# Mutations in a nanobody designed against a bacterial peptidase

Target, a bacterial peptidase: MIRSFRHKGLRAFWEKGETQKLPAERVGRIERMLDRLNSATEPGDMDVPSYRFHRLKGTRTGTYAVTVSGNWRLTFQWEDGDATNVNFEDYH

Starting nanobody, numbered sequentially along the chain: QLQLVESGGGLVQAGGSLRLSCTASGSAYAMGWFRQGPGKEREFVAVIYVYSGTTYYVDSVKGRFTISRDNAKNTLYLQMNSLKSEDTAVYYCAAITGRFEPPKYWGKGTRVTVSS

In silico complex, binder last:
Amino acid sequence: MIRSFRHKGLRAFWEKGETQKLPAERVGRIERMLDRLNSATEPGDMDVPSYRFHRLKGTRTGTYAVTVSGNWRLTFQWEDGDATNVNFEDYH
Amino acid sequence: QLQLVESGGGLVQAGGSLRLSCTASGSAYAMGWFRQGPGKEREFVAVIYVYSGTTYYVDSVKGRFTISRDNAKNTLYLQMNSLKSEDTAVYYCAAITGRFEPPKYWGKGTRVTVSS
């Protein structure tokens, strides 16, 4: 399940349906990714070909990423069977 | 405020088909169909999540009913195939404004009667 968000716009969308802080054309994809993440029992459940699932390295070790579009990622950490600190970030 | 107007109910023979429509005055996070049979409580039938297009159904209608939405017309549909007498109910359109909230807006309902 998703336990927490870092990105306030993601949380507002997930909990209240507010879309103002997300790219309008990607809201549907973001919701499908969040739905899958909420149902996941391990990080690897996000390993879908079109998602480009991977672990981050260096100071970001312990963080996982999937690609929303271009350089934009959903990132998350994993604690006790739950996704934590779910974020939407520009990846350069 | 969101207004919901159902239509398309009527009398139909068992095994037949019917399509319900619900015109909405605006957008919601999710839209769904509920029904209330004679002497029963209102029960969930189907929901569609507006942005992702994800759908869910109560088990008793899976494979027979299809929920869909026309974004341009703000119209929700329920295609009901292989109708059975237990499908007899008043069908309500509902709008949900948040993932963890109960439906907030309801239509007045449209009656479906399935005869043998």
């Amino acid at each position: 399940m998703i336990r927490s968000f870092r990105h306030k716009g993601l949380r507002a969308f997930w909990e209240k349906g507010e879309t103002q802080k997300l790219p309008a054309e990607r809201v549907g994809r973001i919701e499908r990714m969040l739905d899958r993440l909420n149902s996941a029992t391990e990080p690897g459940d996000m390993d879908v070909p079109s998602y480009r699932f991977h672990r981050l390295k260096g100071t970001r070790t312990g963080t996982y990423a999937v690609t929303v579009s271009g350089n934009w990622r959903l990132t998350f950490q994993w604690e006790d069977g739950d996704a934590t600190n779910v974020n939407f970030e520009d990846y350069h | 405020q969101l207004q919901l107007v159902e239509s398309g109910g009527g009398l139909v023979q068992a095994g037949g088909s019917l399509r319900l429509s619900c015109t909405a005055s605006g957008s919601a996070y999710a839209m769904g169909w509920f029904r209330q049979g004679p002497g029963k409580e209102r029960e969930f039938v189907a929901v569609i999540y507006v942005y992702s297009g994800t759908t869910y159904y109560v088990d008793s209608v899976k494979g027979r009913f299809t929920i869909s939405r026309d974004n341009a017309k703000n119209t929700l549909y329920l295609q009901m195939n292989s109708l059975k007498s237990e499908d007899t109910a008043v069908y309500y359109c509902a709008a949900i404004t948040g993932r963890f909230e109960p439906p907030k807006y309801w239509g007045k309902g449209t009656r479906v009667t399935v005869s043998s």

All structures and outcomes here were predicted by computation, and none was tested experimentally.

1. S52W was predicted to diminish binding relative to the starting nanobody, which served as the first template. The mutation put a bulky indole in place of a small hydroxyl side chain in CDR2, the binder's second recognition loop. Neither the template nor the mutant could be placed reliably on the target, so no particular contact explained the loss. Serine was retained.

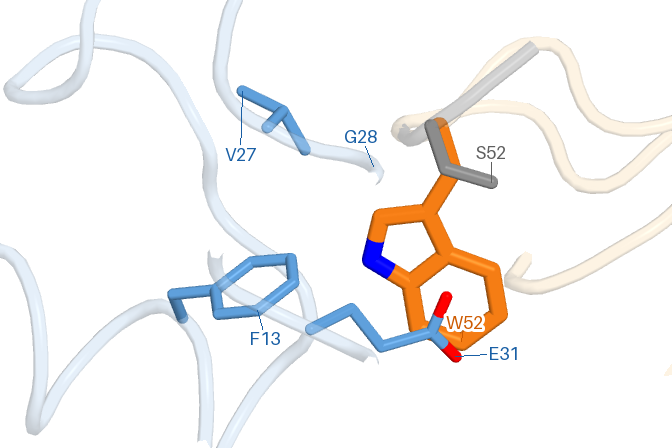
S52W near target F13, V27, G28 and E31, with the old binder laid onto the new pose, the old side chain gray, the new one orange and target residues blue. These views use one predicted model apiece and draw its polar contacts as dashes; the description keeps to bonds found in a majority of the models.

2. With S52R, predicted affinity was also lower than the template's. Arginine brought length, flexibility and a positive charge to the same position, but the binding mode remained unresolved and offered no structural explanation. The template was unchanged.

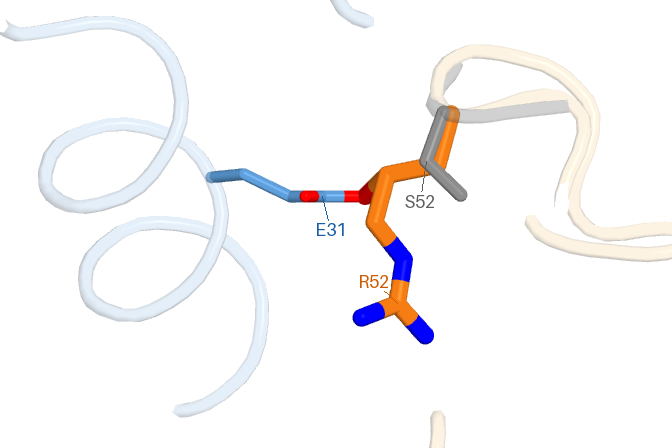
S52R and target E31, with the old binder superimposed on the new pose.

3. R99W, in the binder's CDR3 loop, was expected to hurt binding. It exchanged a charged guanidinium group for a large neutral aromatic ring system. The nanobody's position was uncertain both before and after, leaving the cause open, and arginine stayed.

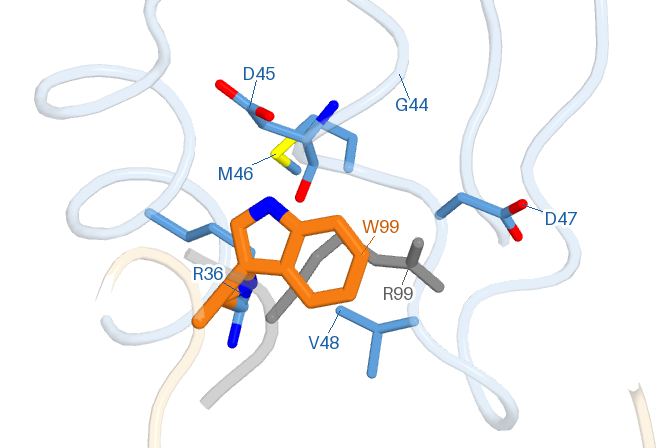
R99W with target R36 and G44 through V48, the old binder laid onto the new pose.

4. Y29F, in CDR1, was predicted to boost binding. Whereas the template had lacked a dependable placement, the mutant settled onto the target, with binder F29 lying against target G17 in a loop. Glycine leaves its backbone accessible to a flat ring. Since only a hydroxyl had been removed, the site plausibly preferred a ring with no polar group to accommodate. This mutant became the template.

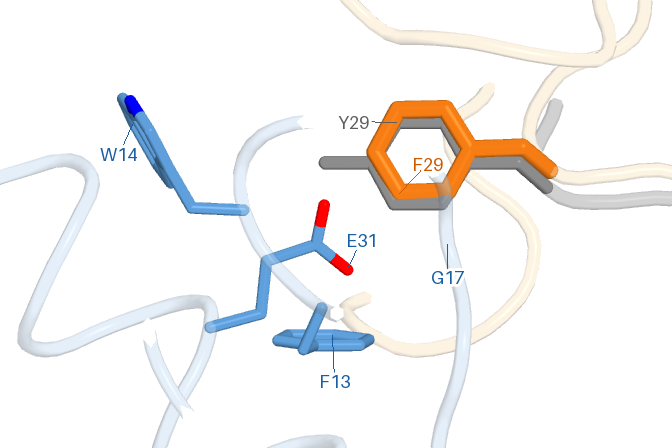
Y29F among target F13, W14, G17 and E31.

5. Predicted affinity decreased sharply with F100N. In the template, this CDR3 phenylalanine rested against the helical target residues W14 and E15; with asparagine, the complex was no longer well defined. A short polar amide was probably a poor substitute for a ring that could cover part of a tryptophan and the aliphatic stem of a glutamate. Binder F100 was kept.

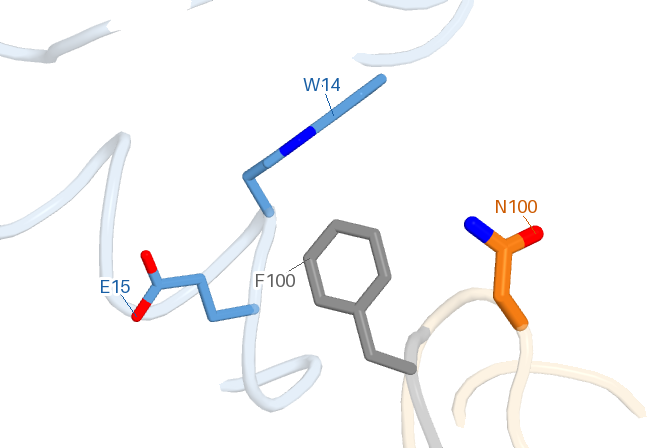
F100N beside target W14 and E15.

6. The Y51W mutant was expected to be a much weaker binder. Binder Y51, in CDR2, fitted against target F13, T19 and V27, a largely nonpolar patch assembled from helix and loop residues. Tryptophan preserved aromatic character, yet the mutant had no reliable binding mode. The larger ring system may have been the wrong shape for the patch, or the tyrosine hydroxyl may have mattered. The mutation was discarded.

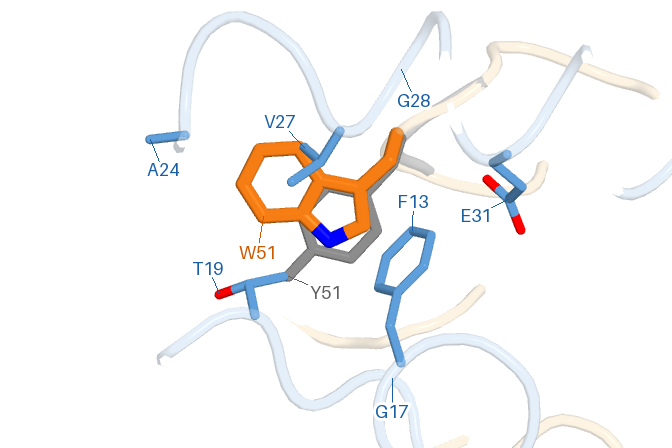
Y51W with target F13, G17, T19, A24, V27, G28 and E31.

7. Y49R, also in CDR2, increased predicted affinity greatly. The tyrosine had only grazed target E31, whereas arginine formed salt bridges with target E31 and D35. These acids lay about one helical turn apart, a spacing well suited to a long cationic side chain, and charge complementarity was the likely source of the gain. Elsewhere, binder S52 came to rest on target R32, while a hydrogen bond between the backbones of binder R99 and target E15 disappeared. Y29F+Y49R became the template.

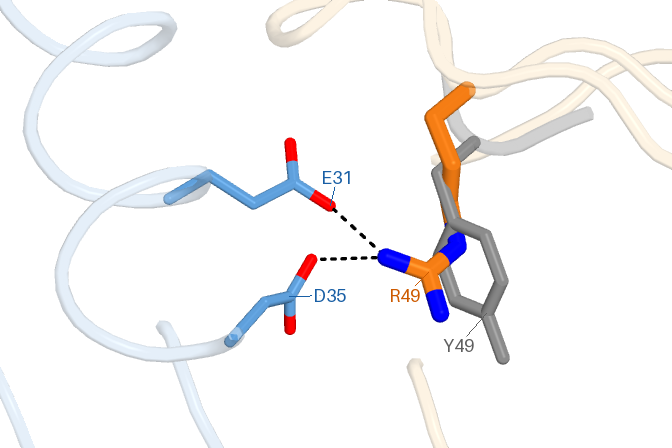
Y49R alongside target E31 and D35.

8. F100W was predicted to diminish binding. In this template the binder's phenylalanine lay against target E15, but tryptophan, despite its greater surface, made only glancing contact with target W14 and E15. Binder S52 also lost its contact with target R32. The larger ring apparently could not seat as closely, and the mutation was not carried forward.

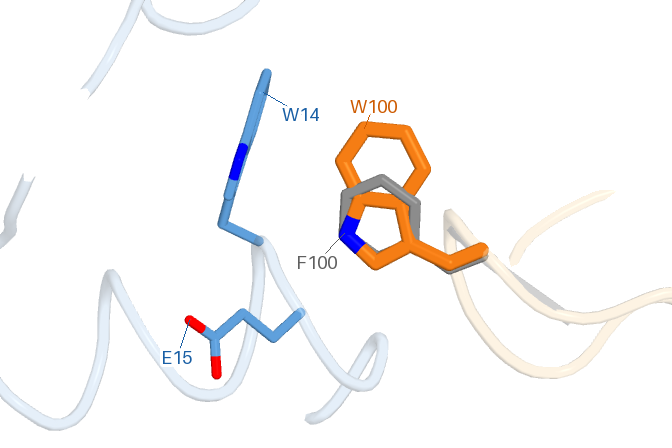
F100W next to target W14 and E15.

9. Predicted affinity was far lower with R99Y. Binder R99 had served a double purpose, leaning on target W14 while forming a salt bridge with target D35. Tyrosine could in principle have offered a surface to the tryptophan, but it had no positive charge for the aspartate. That deficit may explain why the mutant could not be positioned with confidence. Arginine was retained.

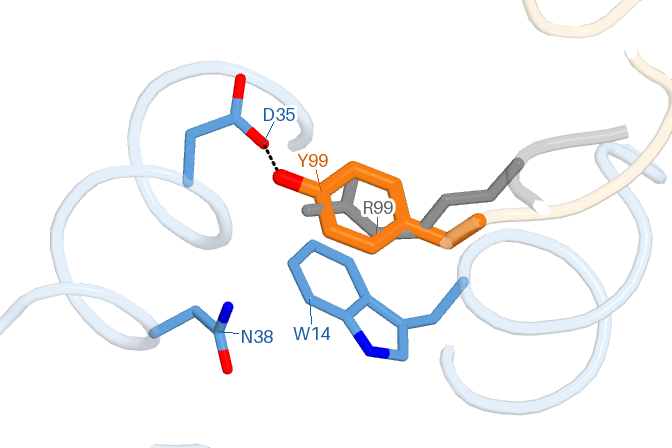
R99Y with target W14, D35 and N38.

10. G98A, in CDR3, was expected to help binding. The binder's glycine had merely brushed target K16 and G17, where a helix gave way to a loop, whereas alanine sat firmly against target K16. The added methyl group probably filled a small gap and may also have restrained the binder's loop. The predicted gain came despite the loss of contact between binder S52 and target R32. Y29F+Y49R+G98A became the template.

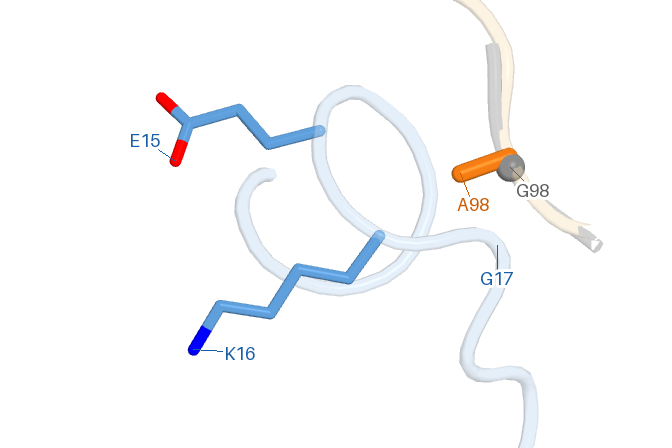
G98A near target E15, K16 and G17.

11. The reversion F29Y decreased predicted affinity. Binder F29 by now lay against target F13 and E31. Tyrosine kept those contacts and added a hydrogen bond to target E31, and binder S52 gained a hydrogen bond to the same residue. The contacts alone therefore did not explain the result. One possibility was that stripping water from the hydroxyl cost more than the new bonds repaid. Phenylalanine stayed in the template.

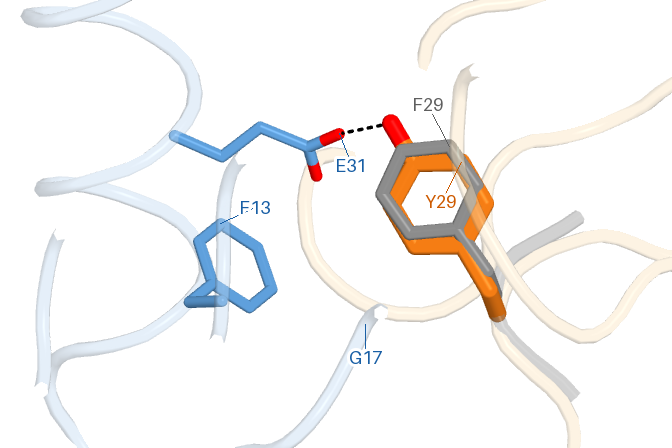
F29Y among target F13, G17 and E31.

12. R99F was expected to hurt binding severely. In the current template, binder R99 lay against target W14, donated a hydrogen bond to its backbone, and formed salt bridges with target E31 and D35. Phenylalanine could supply none of those polar interactions, and the mutant's placement became uncertain. Together with the tryptophan and tyrosine mutants, this suggested that aromatic surface could not replace arginine's charge and reach. The template stood.

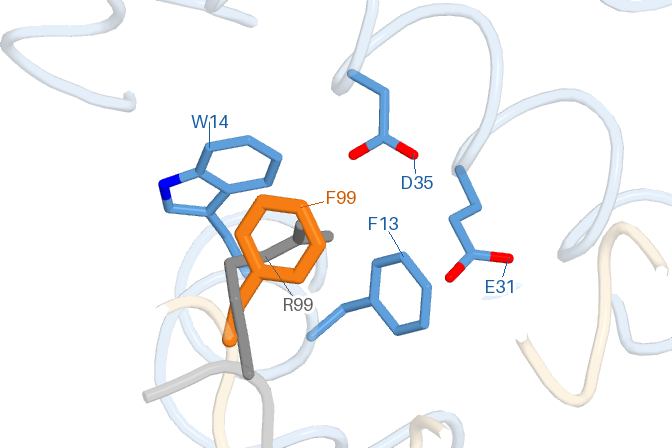
R99F with target F13, W14, E31 and D35.

13. The F100H mutant was expected to be a weaker binder. Phenylalanine had covered parts of target W14 and E15, but histidine maintained no consistent contact with the target. Although flat and aromatic, imidazole is smaller and more readily solvated than a phenyl ring, so the position seemed to depend on hydrophobicity as well as shape. Binder F100 was again kept.

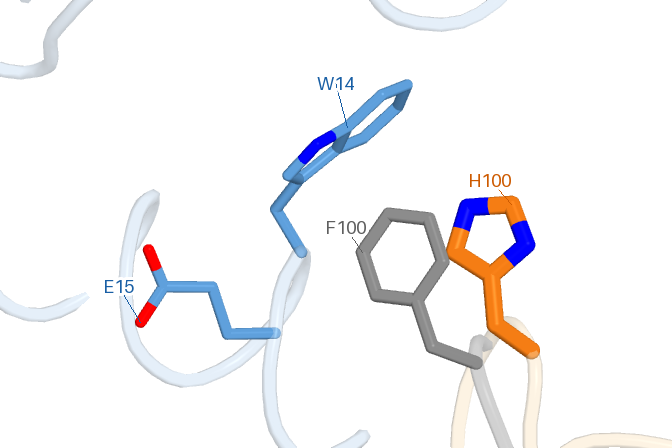
F100H beside target W14 and E15.

14. A98N was predicted to diminish binding greatly. The binder's alanine had fitted against target K16, and replacing it with asparagine left no trustworthy model of the complex. With both glycine and asparagine faring worse than alanine, the likeliest reading was a small space that rewarded a methyl group but could not accept a larger, polar amide. Alanine remained.

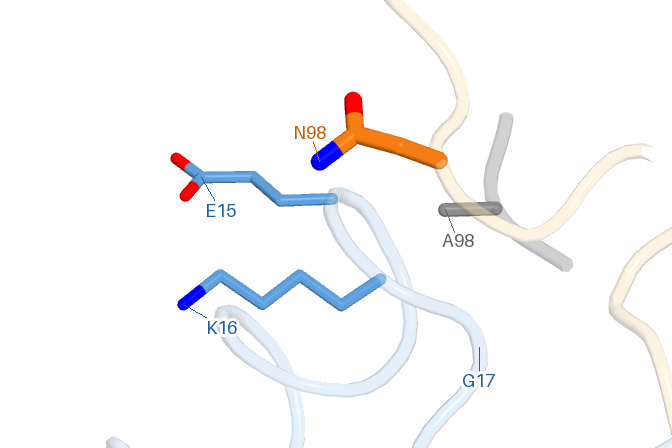
A98N near target E15, K16 and G17.

15. With Y51R, predicted affinity decreased steeply. The mutation removed the ring that had rested on target F13, T19 and V27, and the nanobody lost its defined orientation. Arginine had suited binder position 49, which faced acids, but here it would presumably have brought a charge against mostly nonpolar surface. Nearby positions in one loop could thus call for quite different chemistry. Tyrosine was retained.

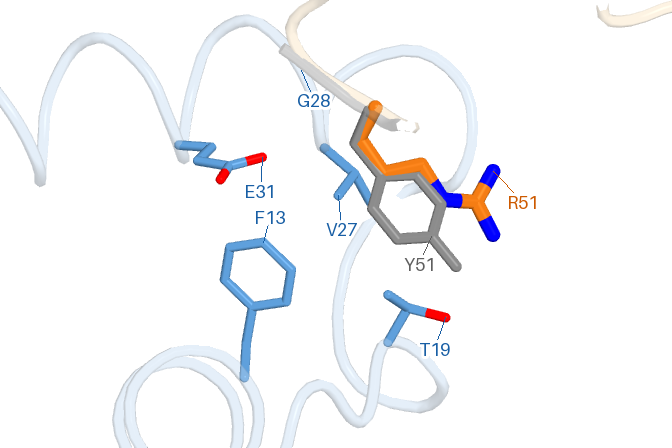
Y51R with target F13, T19, V27, G28 and E31, the mutant laid onto the template's pose.

16. F29A gave a much lower predicted affinity. The binder's phenyl ring had engaged target F13 and E31, whereas alanine only skimmed target G17. The effects spread: binder R49 still touched target E31 but lost its salt bridge to it, and binder A98 no longer sat against target K16. A new hydrogen bond from binder S52 to target E31 did not compensate. The ring appeared to help hold the other loops in register, and it was kept.

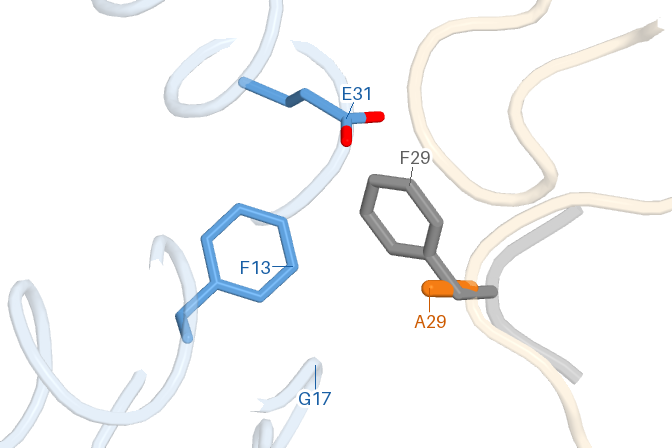
F29A among target F13, G17 and E31.

17. R49M was expected to hurt binding substantially. Methionine, long and flexible but uncharged, replaced the salt bridges to target E31 and D35 with only a marginal contact with E31. Binder F29 gained contact with target G17, and binder S52 with target R32, without offsetting the loss. As with the original tyrosine, a neutral side chain left the acids largely unengaged from this position, pointing to charge as the important property. Arginine stayed.

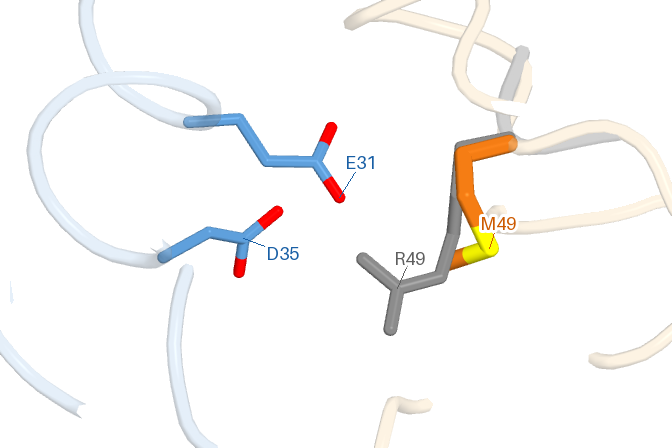
R49M alongside target E31 and D35.

18. The Y51Q mutant was expected to be a far weaker binder. Glutamine could form hydrogen bonds but lacked the broad ring that tyrosine had presented to target F13, T19 and V27, and no dependable binding mode emerged. Since tryptophan and arginine had fared similarly, the patch probably required a ring of about tyrosine's size. The template was unchanged.

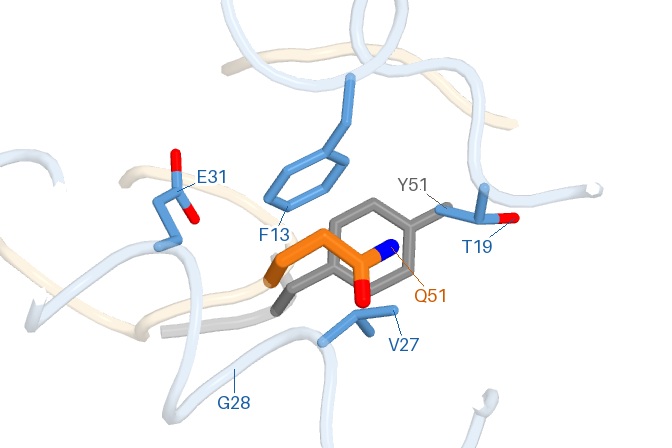
Y51Q with target F13, T19, V27, G28 and E31.

The best design overall was Y29F+Y49R+G98A: QLQLVESGGGLVQAGGSLRLSCTASGSAFAMGWFRQGPGKEREFVAVIRVYSGTTYYVDSVKGRFTISRDNAKNTLYLQMNSLKSEDTAVYYCAAITARFEPPKYWGKGTRVTVSS

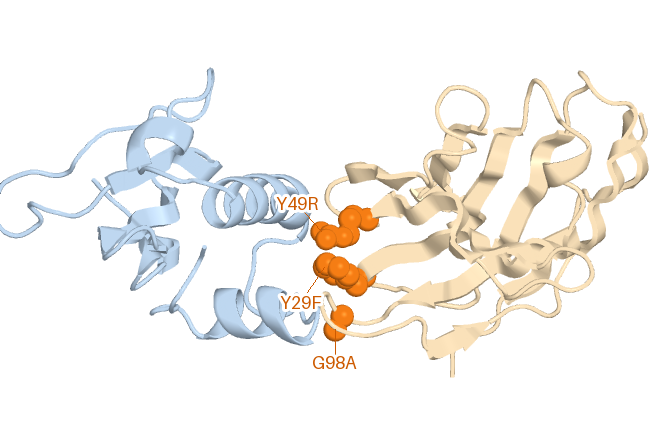
The whole final complex, with the target pale blue, the binder pale orange and the side chains that differ from the start as orange spheres.

Its predicted affinity was far higher than that of the starting nanobody, although its interface was modelled with only moderate confidence.

The predictions favored a binder that matched the target's acidic helix face with positive charge and the adjoining nonpolar surface with rings of suitable size. Arginines at binder positions 49 and 99 paired with target E31 and D35, and binder R99 also engaged target W14. Every neutral alternative tried at either position gave lower predicted affinity.

Around these charges, the favored binder residues were phenylalanine at 29 against target F13 and E31, tyrosine at 51 against target F13, T19 and V27, and phenylalanine at 100 against target W14 and E15. Small residues completed the fit. Binder A98 supplied a methyl group for target K16, while binder S52 touched target E31 and made backbone hydrogen bonds with target E31 and R32. The case for serine was less firm, since its larger replacements were tried only before a binding mode had emerged.

The predictions argued against removing either positive charge, enlarging the rings at binder positions 51 and 100 to tryptophan, or exchanging those rings for more polar side chains. They likewise disfavored adding a hydroxyl to binder F29 or removing its ring, and replacing binder A98 with either glycine or a bulkier amide.